User: The target is the CRISPR-associated protein Cas2 from Pseudomonas.

Target sequence: MIRVLLTLDLIKSEDERTKFYAFLSEKGWKKTKDVDTVWTITFPELNDGIASSRKEAKVKIRDIFYEAAKKLKLKEISYIAQIGNQEFISRVIEKRNGEYGCFARELYPSKV

Starting antibody Fv: VH: EVTLKESGPALVKPTQTLTLTCTFSGFLLNSYHIAVGWIRQPPGKALEWLANIYFNDGKLYNPSLKNRLTISKDTSKNQVVLTMTNMDPVDTATYYCARIDVGKYIVWGQGTMVTVSS VL: DIQMTQSPSSLSASVGDRVTITCLASEDIVDQLAWYQQKPGKAPKLLIYAAFLLGSGVPSRFSGSGSGTDYTLTISSLQPEDFATYYCQQQSYPSLTFGGGTKVEIK

The predicted pose of the binder on its target:
């Protein structure tokens, strides 16, 4: 079983946000009560002790957000996630050169 | 079982338009996670992606070839068609139809050799 | 576009050898990399996707590793049927790009 804690950020209208939240809920994601941008999901078939399961969890998360971005034509989806006991990841799904992709982002601000 | 089969001419003269048809089975083009597309390989050279088409008729083209390529589909026949205009001997290659599992991998057809010569 | 630089362009090895092939992306592709095996006259065949995950029916002697821009395909004990050309391919951008290939010859 792999548990995921994820925070996300969108730049969207209220209608796009509502559709996106409905999409995630249909995929089994749960939004937390008291922290607005935080979502969870559990992958019961995956094992955090197995490296391939940890990699597969990353692919499953990306696939859901990639589908959402393309279906709803979102400008970008930014997320930071803890997947089981792995190091934190920071990703963005956005168009580059007219096409959606999934890209790394710096987790922490650069100091001057 | 997923299969993709390419059909079209084996020989094309310079300046002519190439038309290739891909007939696929074992899956439907019915989600944003799947595209059907074309990739070519000149003899002894690297693979080069050409175009993708999605179930919602979204289309993506290799930017260096965009003005020469057209991709279309007939979902009732499980077919995807590529046309490539103004063929030149440098376009001689094996042309592969492919199912593209987006962000993951490619499932390849068997390929068809197209030779461009006088 | 993401450029993929694959090395070496060719290598020779004996049956039983450990072989490594490297692929460098021009930017971080966040594990969105596949490896293919292509035998002469045949279409490419999936080995590894998501940089690490084995394709269906692929022998466990094949493994993928790496992250960010640097990725590696390893064959732990080379077999006679592993003589082929190997390609890496990124799917970070839907505009697909491939490495130049590595020809593996068995002595």
């Amino acid at each position: 079983m792999i548990r995921v804690l994820l925070t996300l950020d969108l730049i969207k209208s209220e209608d796009e946000r509502t559709k996106f939240y409905a999409f995630l809920s249909e995929k089994g994601w749960k939004k937390t009560k008291d922290v607005d941008t935080v979502w969870t999901i559990t992958f019961p078939e995956l094992n955090d002790g197995i490296a391939s399961s940890r990699k597969e969890a990353k692919v499953k998360i990306r696939d859901i957000f990639y589908e959402a971005a393309k279906k709803l034509k979102l400008k970008e989806i930014s997320y930071i996630a803890q997947i089981g006991n792995q190091e934190f990841i920071s990703r963005v799904i956005e168009k580059r050169n007219g096409e959606y992709g999934c890209f790394a982002r710096e987790l922490y601000p650069s100091k001057v | 079982e997923v299969t993709l089969k390419e059909s079209g001419p084996a020989l094309v003269k310079p300046t002519q338009t190439l038309t290739l048809t891909c007939t696929f089975s074992g899956f439907l083009l019915n989600s944003y996670h799947i595209a059907v597309g074309w990739i070519r390989q000149p003899p002894g050279k690297a693979l080069e992606w050409l175009a993708n088409i999605y179930f919602n008729d979204g289309k993506l083209y290799n930017p260096s070839l965009k003005n020469r390529l057209t991709i279309s589909k007939d979902t009732s026949k499980n077919q995807v068609v590529l046309t490539m205009t103004n063929m030149d001997p440098v376009d001689t290659a094996t042309y592969y139809c492919a199912r593209i599992d987006v962000g993951k991998y490619i499932v390849w057809g068997q390929g068809t050799m197209v030779t461009v010569s006088s | 576009d993401i450029q993929m630089t694959q090395s070496p362009s060719s290598l020779s090895a004996s049956v039983g050898d450990r072989v490594t092939i490297t692929c460098l992306a021009s930017e971080d592709i966040v594990d969105q990399l596949a490896w293919y095996q292509q035998k002469p006259g045949k279409a490419p065949k999936l080995l590894i996707y998501a940089a690490f995950l084995l394709g269906s029916g692929v022998p466990s002697r094949f493994s993928g590793s790496g992250s960010g821009t640097d990725y590696t395909l390893t064959i732990s004990s080379l077999q006679p049927e592993d003589f082929a050309t190997y390609y890496c391919q990124q799917q970070s951008y839907p505009s697909l790009t491939f490495g130049g290939g590595t020809k593996v010859e068995i002595k």

Advisor: Every structure and outcome discussed here comes from computation, and none reflects a measured affinity.

User: Numbering each chain sequentially, what happens with heavy-chain Y to R at position 54 plus light-chain Y to P at position 93?

Advisor: This candidate ranks worse than the starting sequence. Originally, light-chain Y93 lies against target R96 and F103, while heavy-chain Y54 grazes target K70. The mutant cannot be placed reliably on the target. Losing the Y93 ring is a plausible cause, but the two effects are not separated.

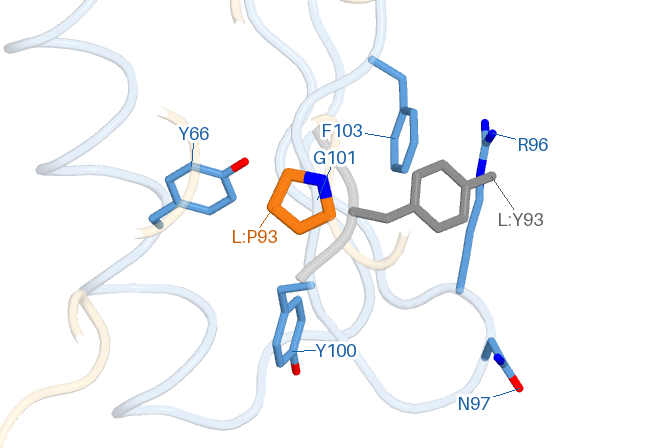
Light-chain Y to P at position 93 is shown near target R96 and F103, with the old side chain gray, the new one orange and target residues blue. Throughout, dashed lines are the polar contacts of just the one model drawn; the discussion ignores those that don't recur across predictions.

User: What about heavy-chain H to L at position 33?

Advisor: It is predicted to boost binding greatly, and this candidate becomes the parent sequence. In CDR-H1, histidine rests against target D63 and hydrogen-bonds to target E67. Leucine keeps only the D63 contact, and light-chain D28 loses its packing against target A104. Leucine may fit this helical surface better, though the contacts do not explain so large a gain.

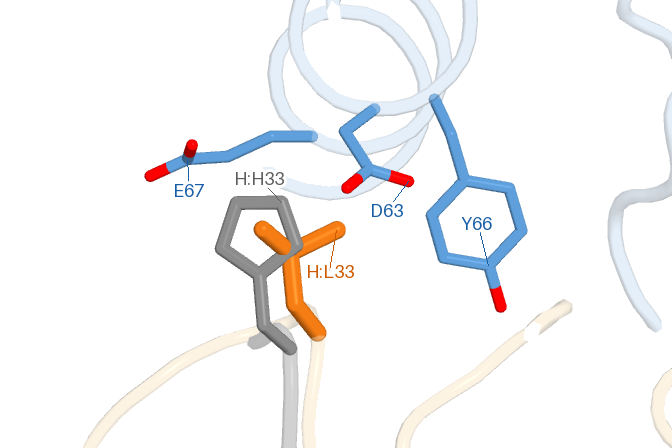
Heavy-chain H to L at position 33 is shown beside target D63, Y66 and E67.

User: How does heavy-chain K to W at position 104 fare with light-chain V to M at position 30?

Advisor: The pair underperforms in silico. In CDR-H3, K104 contacts target V59 and forms a salt bridge with target D63, whereas tryptophan only brushes target R62. Methionine keeps valine's contacts with target R91, F103 and A104 and adds C102. The lost charge pair is the likelier culprit, although neither mutation is tested alone.

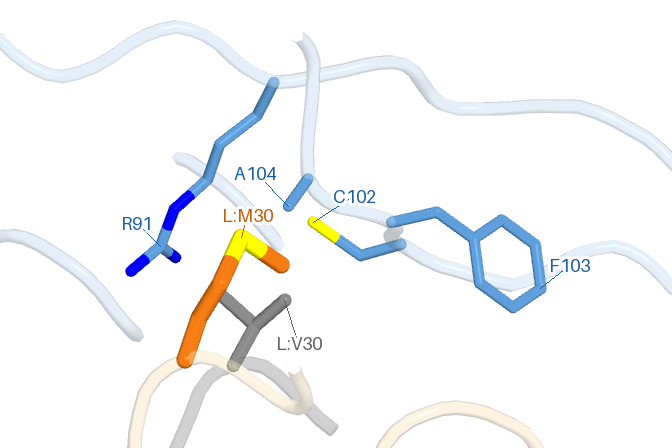
Light-chain V to M at position 30 appears with target R91, C102, F103 and A104.

User: And light-chain E to D at position 27?

Advisor: This is predicted to be neutral, so the parent sequence stays. The CDR-L1 glutamate forms a salt bridge with target R96, while the shorter aspartate makes no consistent contact. That bridge apparently contributes little.

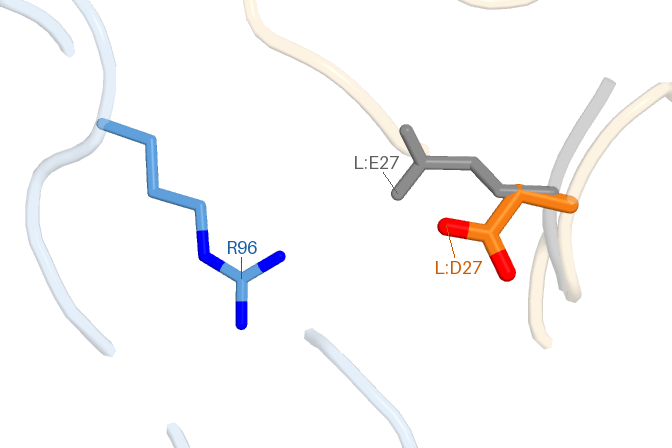
Light-chain E to D at position 27 is drawn with target R96.

User: What does heavy-chain Y to N at position 54 do?

Advisor: It is predicted to diminish binding. The CDR-H2 tyrosine lightly touches target K70 and E99, and asparagine has no lasting contact. The ring's reach may matter more than those faint contacts suggest.

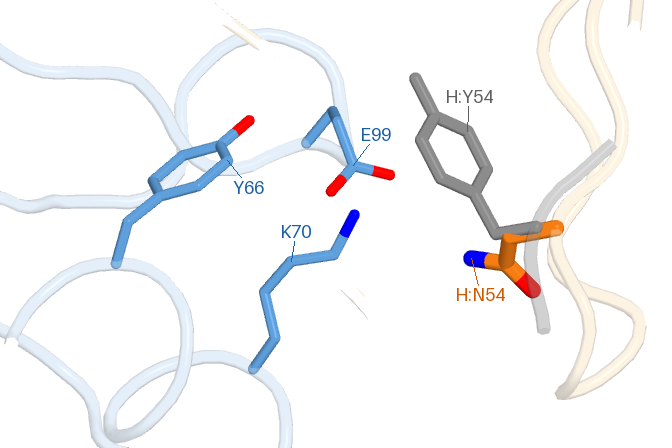
Heavy-chain Y to N at position 54 is shown near target Y66, K70 and E99.

User: How about heavy-chain K to Y at position 104?

Advisor: The candidate is predicted to bind much more weakly. Tyrosine sits against target V59 and D63 and hydrogen-bonds to D63, but the salt bridge disappears, as does the contact between light-chain L53 and target K55. Both aromatic replacements remove a positive charge, which suggests that a neutral group cannot stand in for it here.

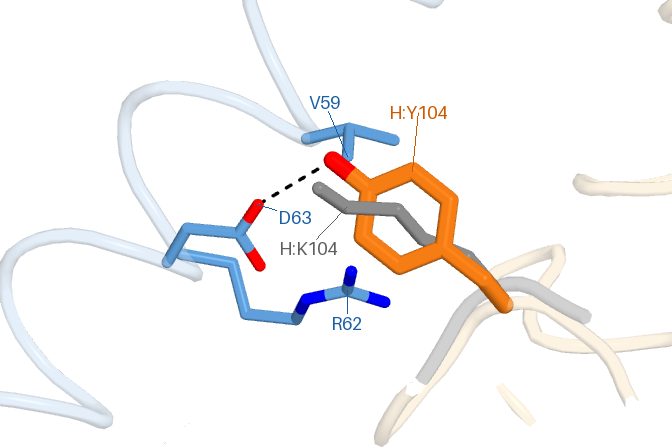
Heavy-chain K to Y at position 104 appears beside target V59, R62 and D63.

User: What follows from heavy-chain V to L at position 102?

Advisor: It ranks about the same and is not kept. This CDR-H3 residue trades contact with target Y66 for target K70, while light-chain D31, Q32 and F52 lose interactions with target K55, R62 and A51, respectively. It is unclear why those losses cost so little.

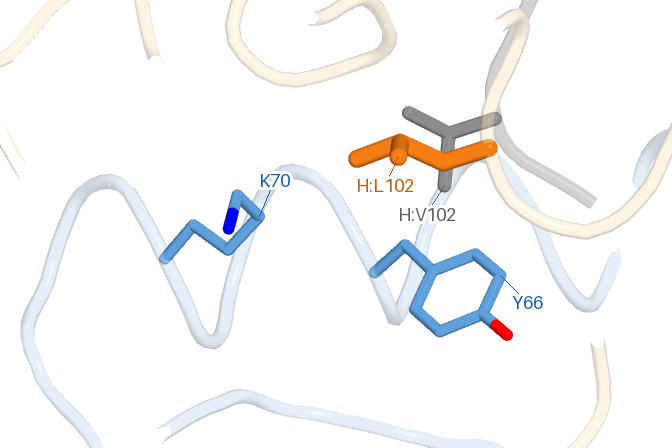
Heavy-chain V to L at position 102 is drawn with target Y66 and K70.

User: What about two light-chain mutations, S to Q at position 92 and S to P at position 95?

Advisor: Together they outperform the parent sequence in silico, and both are carried forward. In CDR-L3, glutamine preserves serine's hydrogen bond to the target C102 backbone and adds packing against target F103. Position 95 goes from no stable contact to grazing target N97.

Light-chain P94 leaves target Y100, and its backbone gains a hydrogen bond to target N97. Heavy-chain Y54 now hydrogen-bonds to target E99, and heavy-chain L60 meets target G98. Proline may stiffen the loop favorably, but neither mutation can be credited alone.

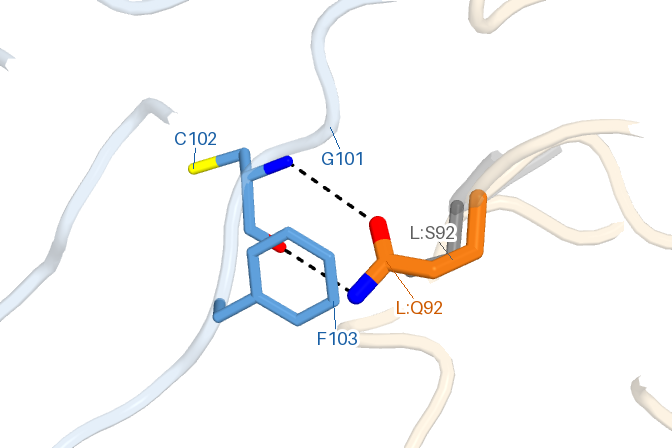
Light-chain S to Q at position 92 is shown with target G101, C102 and F103.

User: And light-chain P to S at position 94?

Advisor: That is predicted to be strongly deleterious. Proline lies against target E99 with its backbone bonded to target N97, while serine merely skims E99. Hydrogen bonds from heavy-chain Y54 to target E99 and light-chain Q32 to target R62 also vanish. The rigid ring probably holds CDR-L3 in a shape that supports the wider interface.

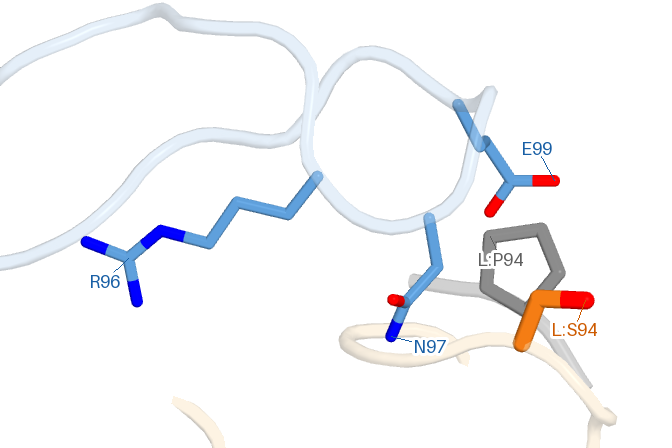
Light-chain P to S at position 94 appears near target R96, N97 and E99.

User: How does heavy-chain L to R at position 33 do alongside light-chain F to Y at position 52?

Advisor: This candidate ranks far worse. In the parent sequence, L33 nestles against target D63, Y66 and E67, and F52 in CDR-L2 meets target K55. Both mutations add polarity where nonpolar side chains pack, which may be costly even with acidic residues near the arginine. No dependable model of the complex emerges to check this.

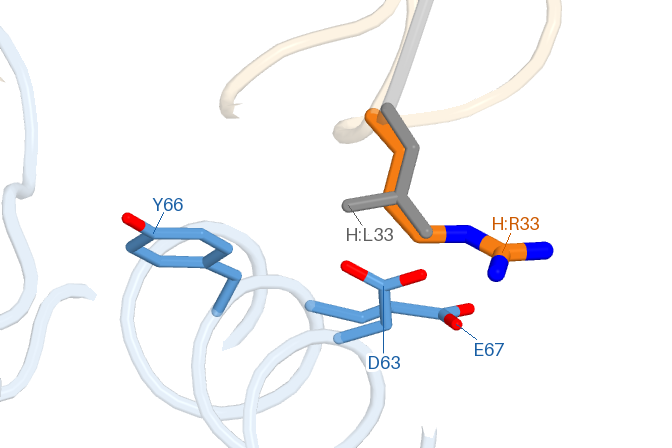
Heavy-chain L to R at position 33 is drawn beside target D63, Y66 and E67.

User: What happens with light-chain Y to Q at position 93?

Advisor: Predicted binding diminishes sharply. Tyrosine packs against target R96 and F103, and with glutamine the antibody's placement becomes uncertain. An aromatic ring suits both arginine and phenylalanine, so its loss could explain this result and contribute to the earlier one with proline.

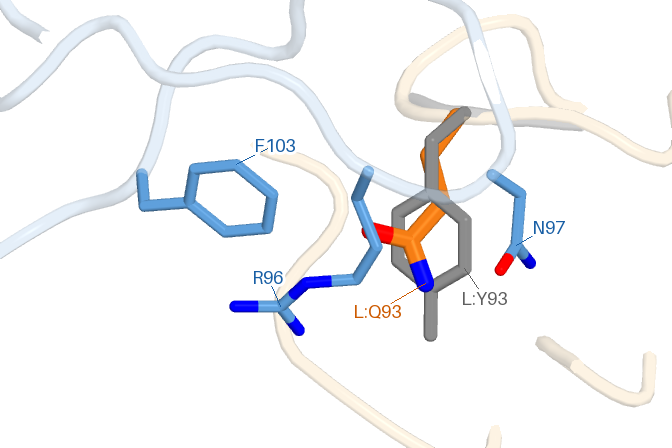
Light-chain Y to Q at position 93 is overlaid on the parent sequence's pose near target R96, N97 and F103.

User: What about heavy-chain V to E at position 102 with light-chain D to N at position 28?

Advisor: The pair is predicted to bind far more weakly. Beforehand, V102 sits loosely among target R62, D63, K70 and E99, and D28 just reaches target A104. Target D63 and E99 might repel glutamate, but with paired mutations and no trustworthy structure, the cause remains open.

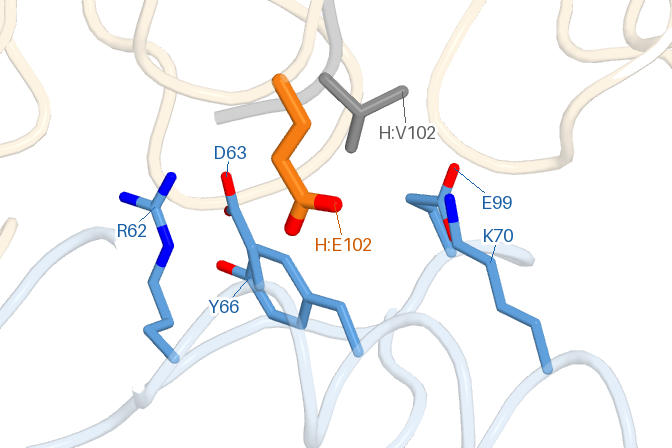
Heavy-chain V to E at position 102 is overlaid on the parent sequence's pose among target R62, D63, Y66, K70 and E99.

User: And heavy-chain Y to V at position 32 with light-chain Q to Y at position 32?

Advisor: The combination is predicted to be neutral and is not retained. Valine preserves tyrosine's packing against target K70 and K71 and its backbone hydrogen bond to K70, while adding target E67. The light-chain mutation exchanges hydrogen bonds to target R62, Y66 and C102 for packing against R62 and C102. Both may be tolerated, or their effects may cancel.

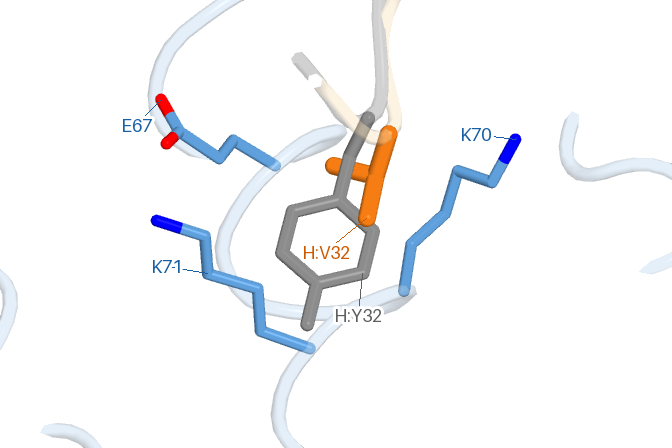
Heavy-chain Y to V at position 32 appears with target E67, K70 and K71.

User: How do light-chain Y to Q at position 93 and P to N at position 94 fare together?

Advisor: They underperform severely in silico. The original residues cover target R96, N97, E99 and F103, and the mutant has no reliable docking arrangement. This agrees with the large setbacks from mutating either position alone, presumably through lost aromatic packing and loop rigidity.

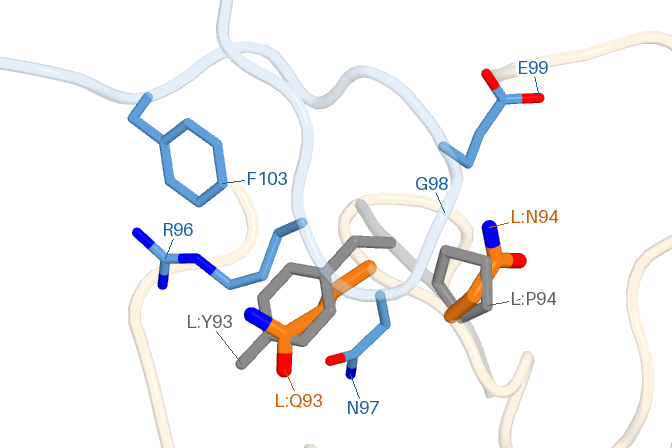
Light-chain Y to Q at position 93 and P to N at position 94 are overlaid on the parent sequence's pose near target R96, N97, E99 and F103.

User: What does heavy-chain G to E at position 58 do?

Advisor: It is predicted to be beneficial and joins the parent sequence. The CDR-H2 glycine has no persistent contact, whereas glutamate just reaches target K95 and G98. Light-chain Q32 gains packing against target R62, while heavy-chain Y32 loses its backbone hydrogen bond to target K70. Attraction to the positive K95 may help, although no salt bridge is modelled.

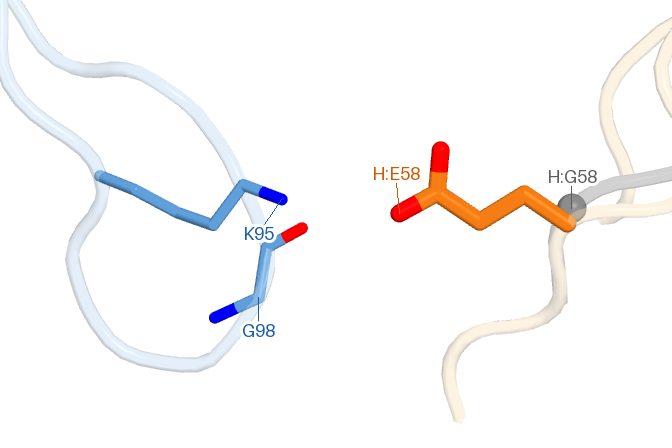
Heavy-chain G to E at position 58 is shown near target K95 and G98.

User: How about heavy-chain L to Q at position 60?

Advisor: The ranking is essentially unchanged, so leucine stays. Glutamine replaces contact with target G98 by packing and hydrogen bonding with target E99, and light-chain E27 regains its salt bridge to target R96. The new polar contacts may only repay the cost of shedding water.

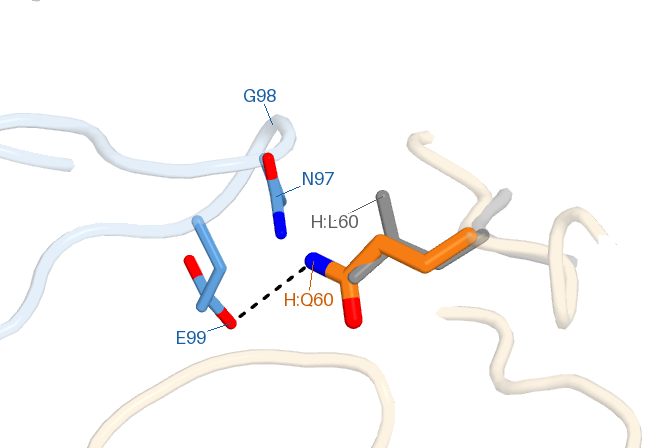
Heavy-chain L to Q at position 60 is drawn with target N97, G98 and E99.

User: Which candidate ranks best overall?

Advisor: It carries heavy-chain H to L at position 33 and G to E at position 58, plus light-chain S to Q at position 92 and S to P at position 95. It ranks far better than the start, with a confidently predicted interface.

Its sequence is: VH: EVTLKESGPALVKPTQTLTLTCTFSGFLLNSYLIAVGWIRQPPGKALEWLANIYFNDEKLYNPSLKNRLTISKDTSKNQVVLTMTNMDPVDTATYYCARIDVGKYIVWGQGTMVTVSS VL: DIQMTQSPSSLSASVGDRVTITCLASEDIVDQLAWYQQKPGKAPKLLIYAAFLLGSGVPSRFSGSGSGTDYTLTISSLQPEDFATYYCQQQQYPPLTFGGGTKVEIK

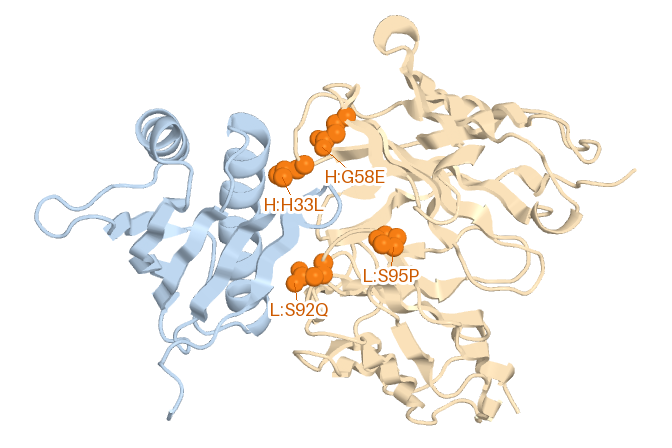
The whole complex shows the target in pale blue and the antibody in pale orange, with side chains that differ from the start as orange spheres.

User: What does this target want from a binder?

Advisor: Along the target's helix, the predictions favor nonpolar leucine at heavy-chain position 33, against target D63, Y66 and E67, and a positive charge at heavy-chain position 104, paired with D63.

Across the target's strands and loop, they favor aromatic light-chain Y93 against target R96 and F103, rigid light-chain P94 beside target N97 and E99, and light-chain Q92 and P95 as a pair. They also prefer the long reach of heavy-chain Y54 and an acidic heavy-chain E58 near target K95.

Light-chain position 27 and heavy-chain positions 60 and 102 appear to tolerate aspartate, glutamine and leucine, respectively. Charged residues at heavy-chain positions 33 and 102 look risky, though that evidence comes from paired mutations. The clearest predicted penalties to avoid come from replacing light-chain Y93 or P94 with polar residues, or trading the charge of heavy-chain K104 for an aromatic ring.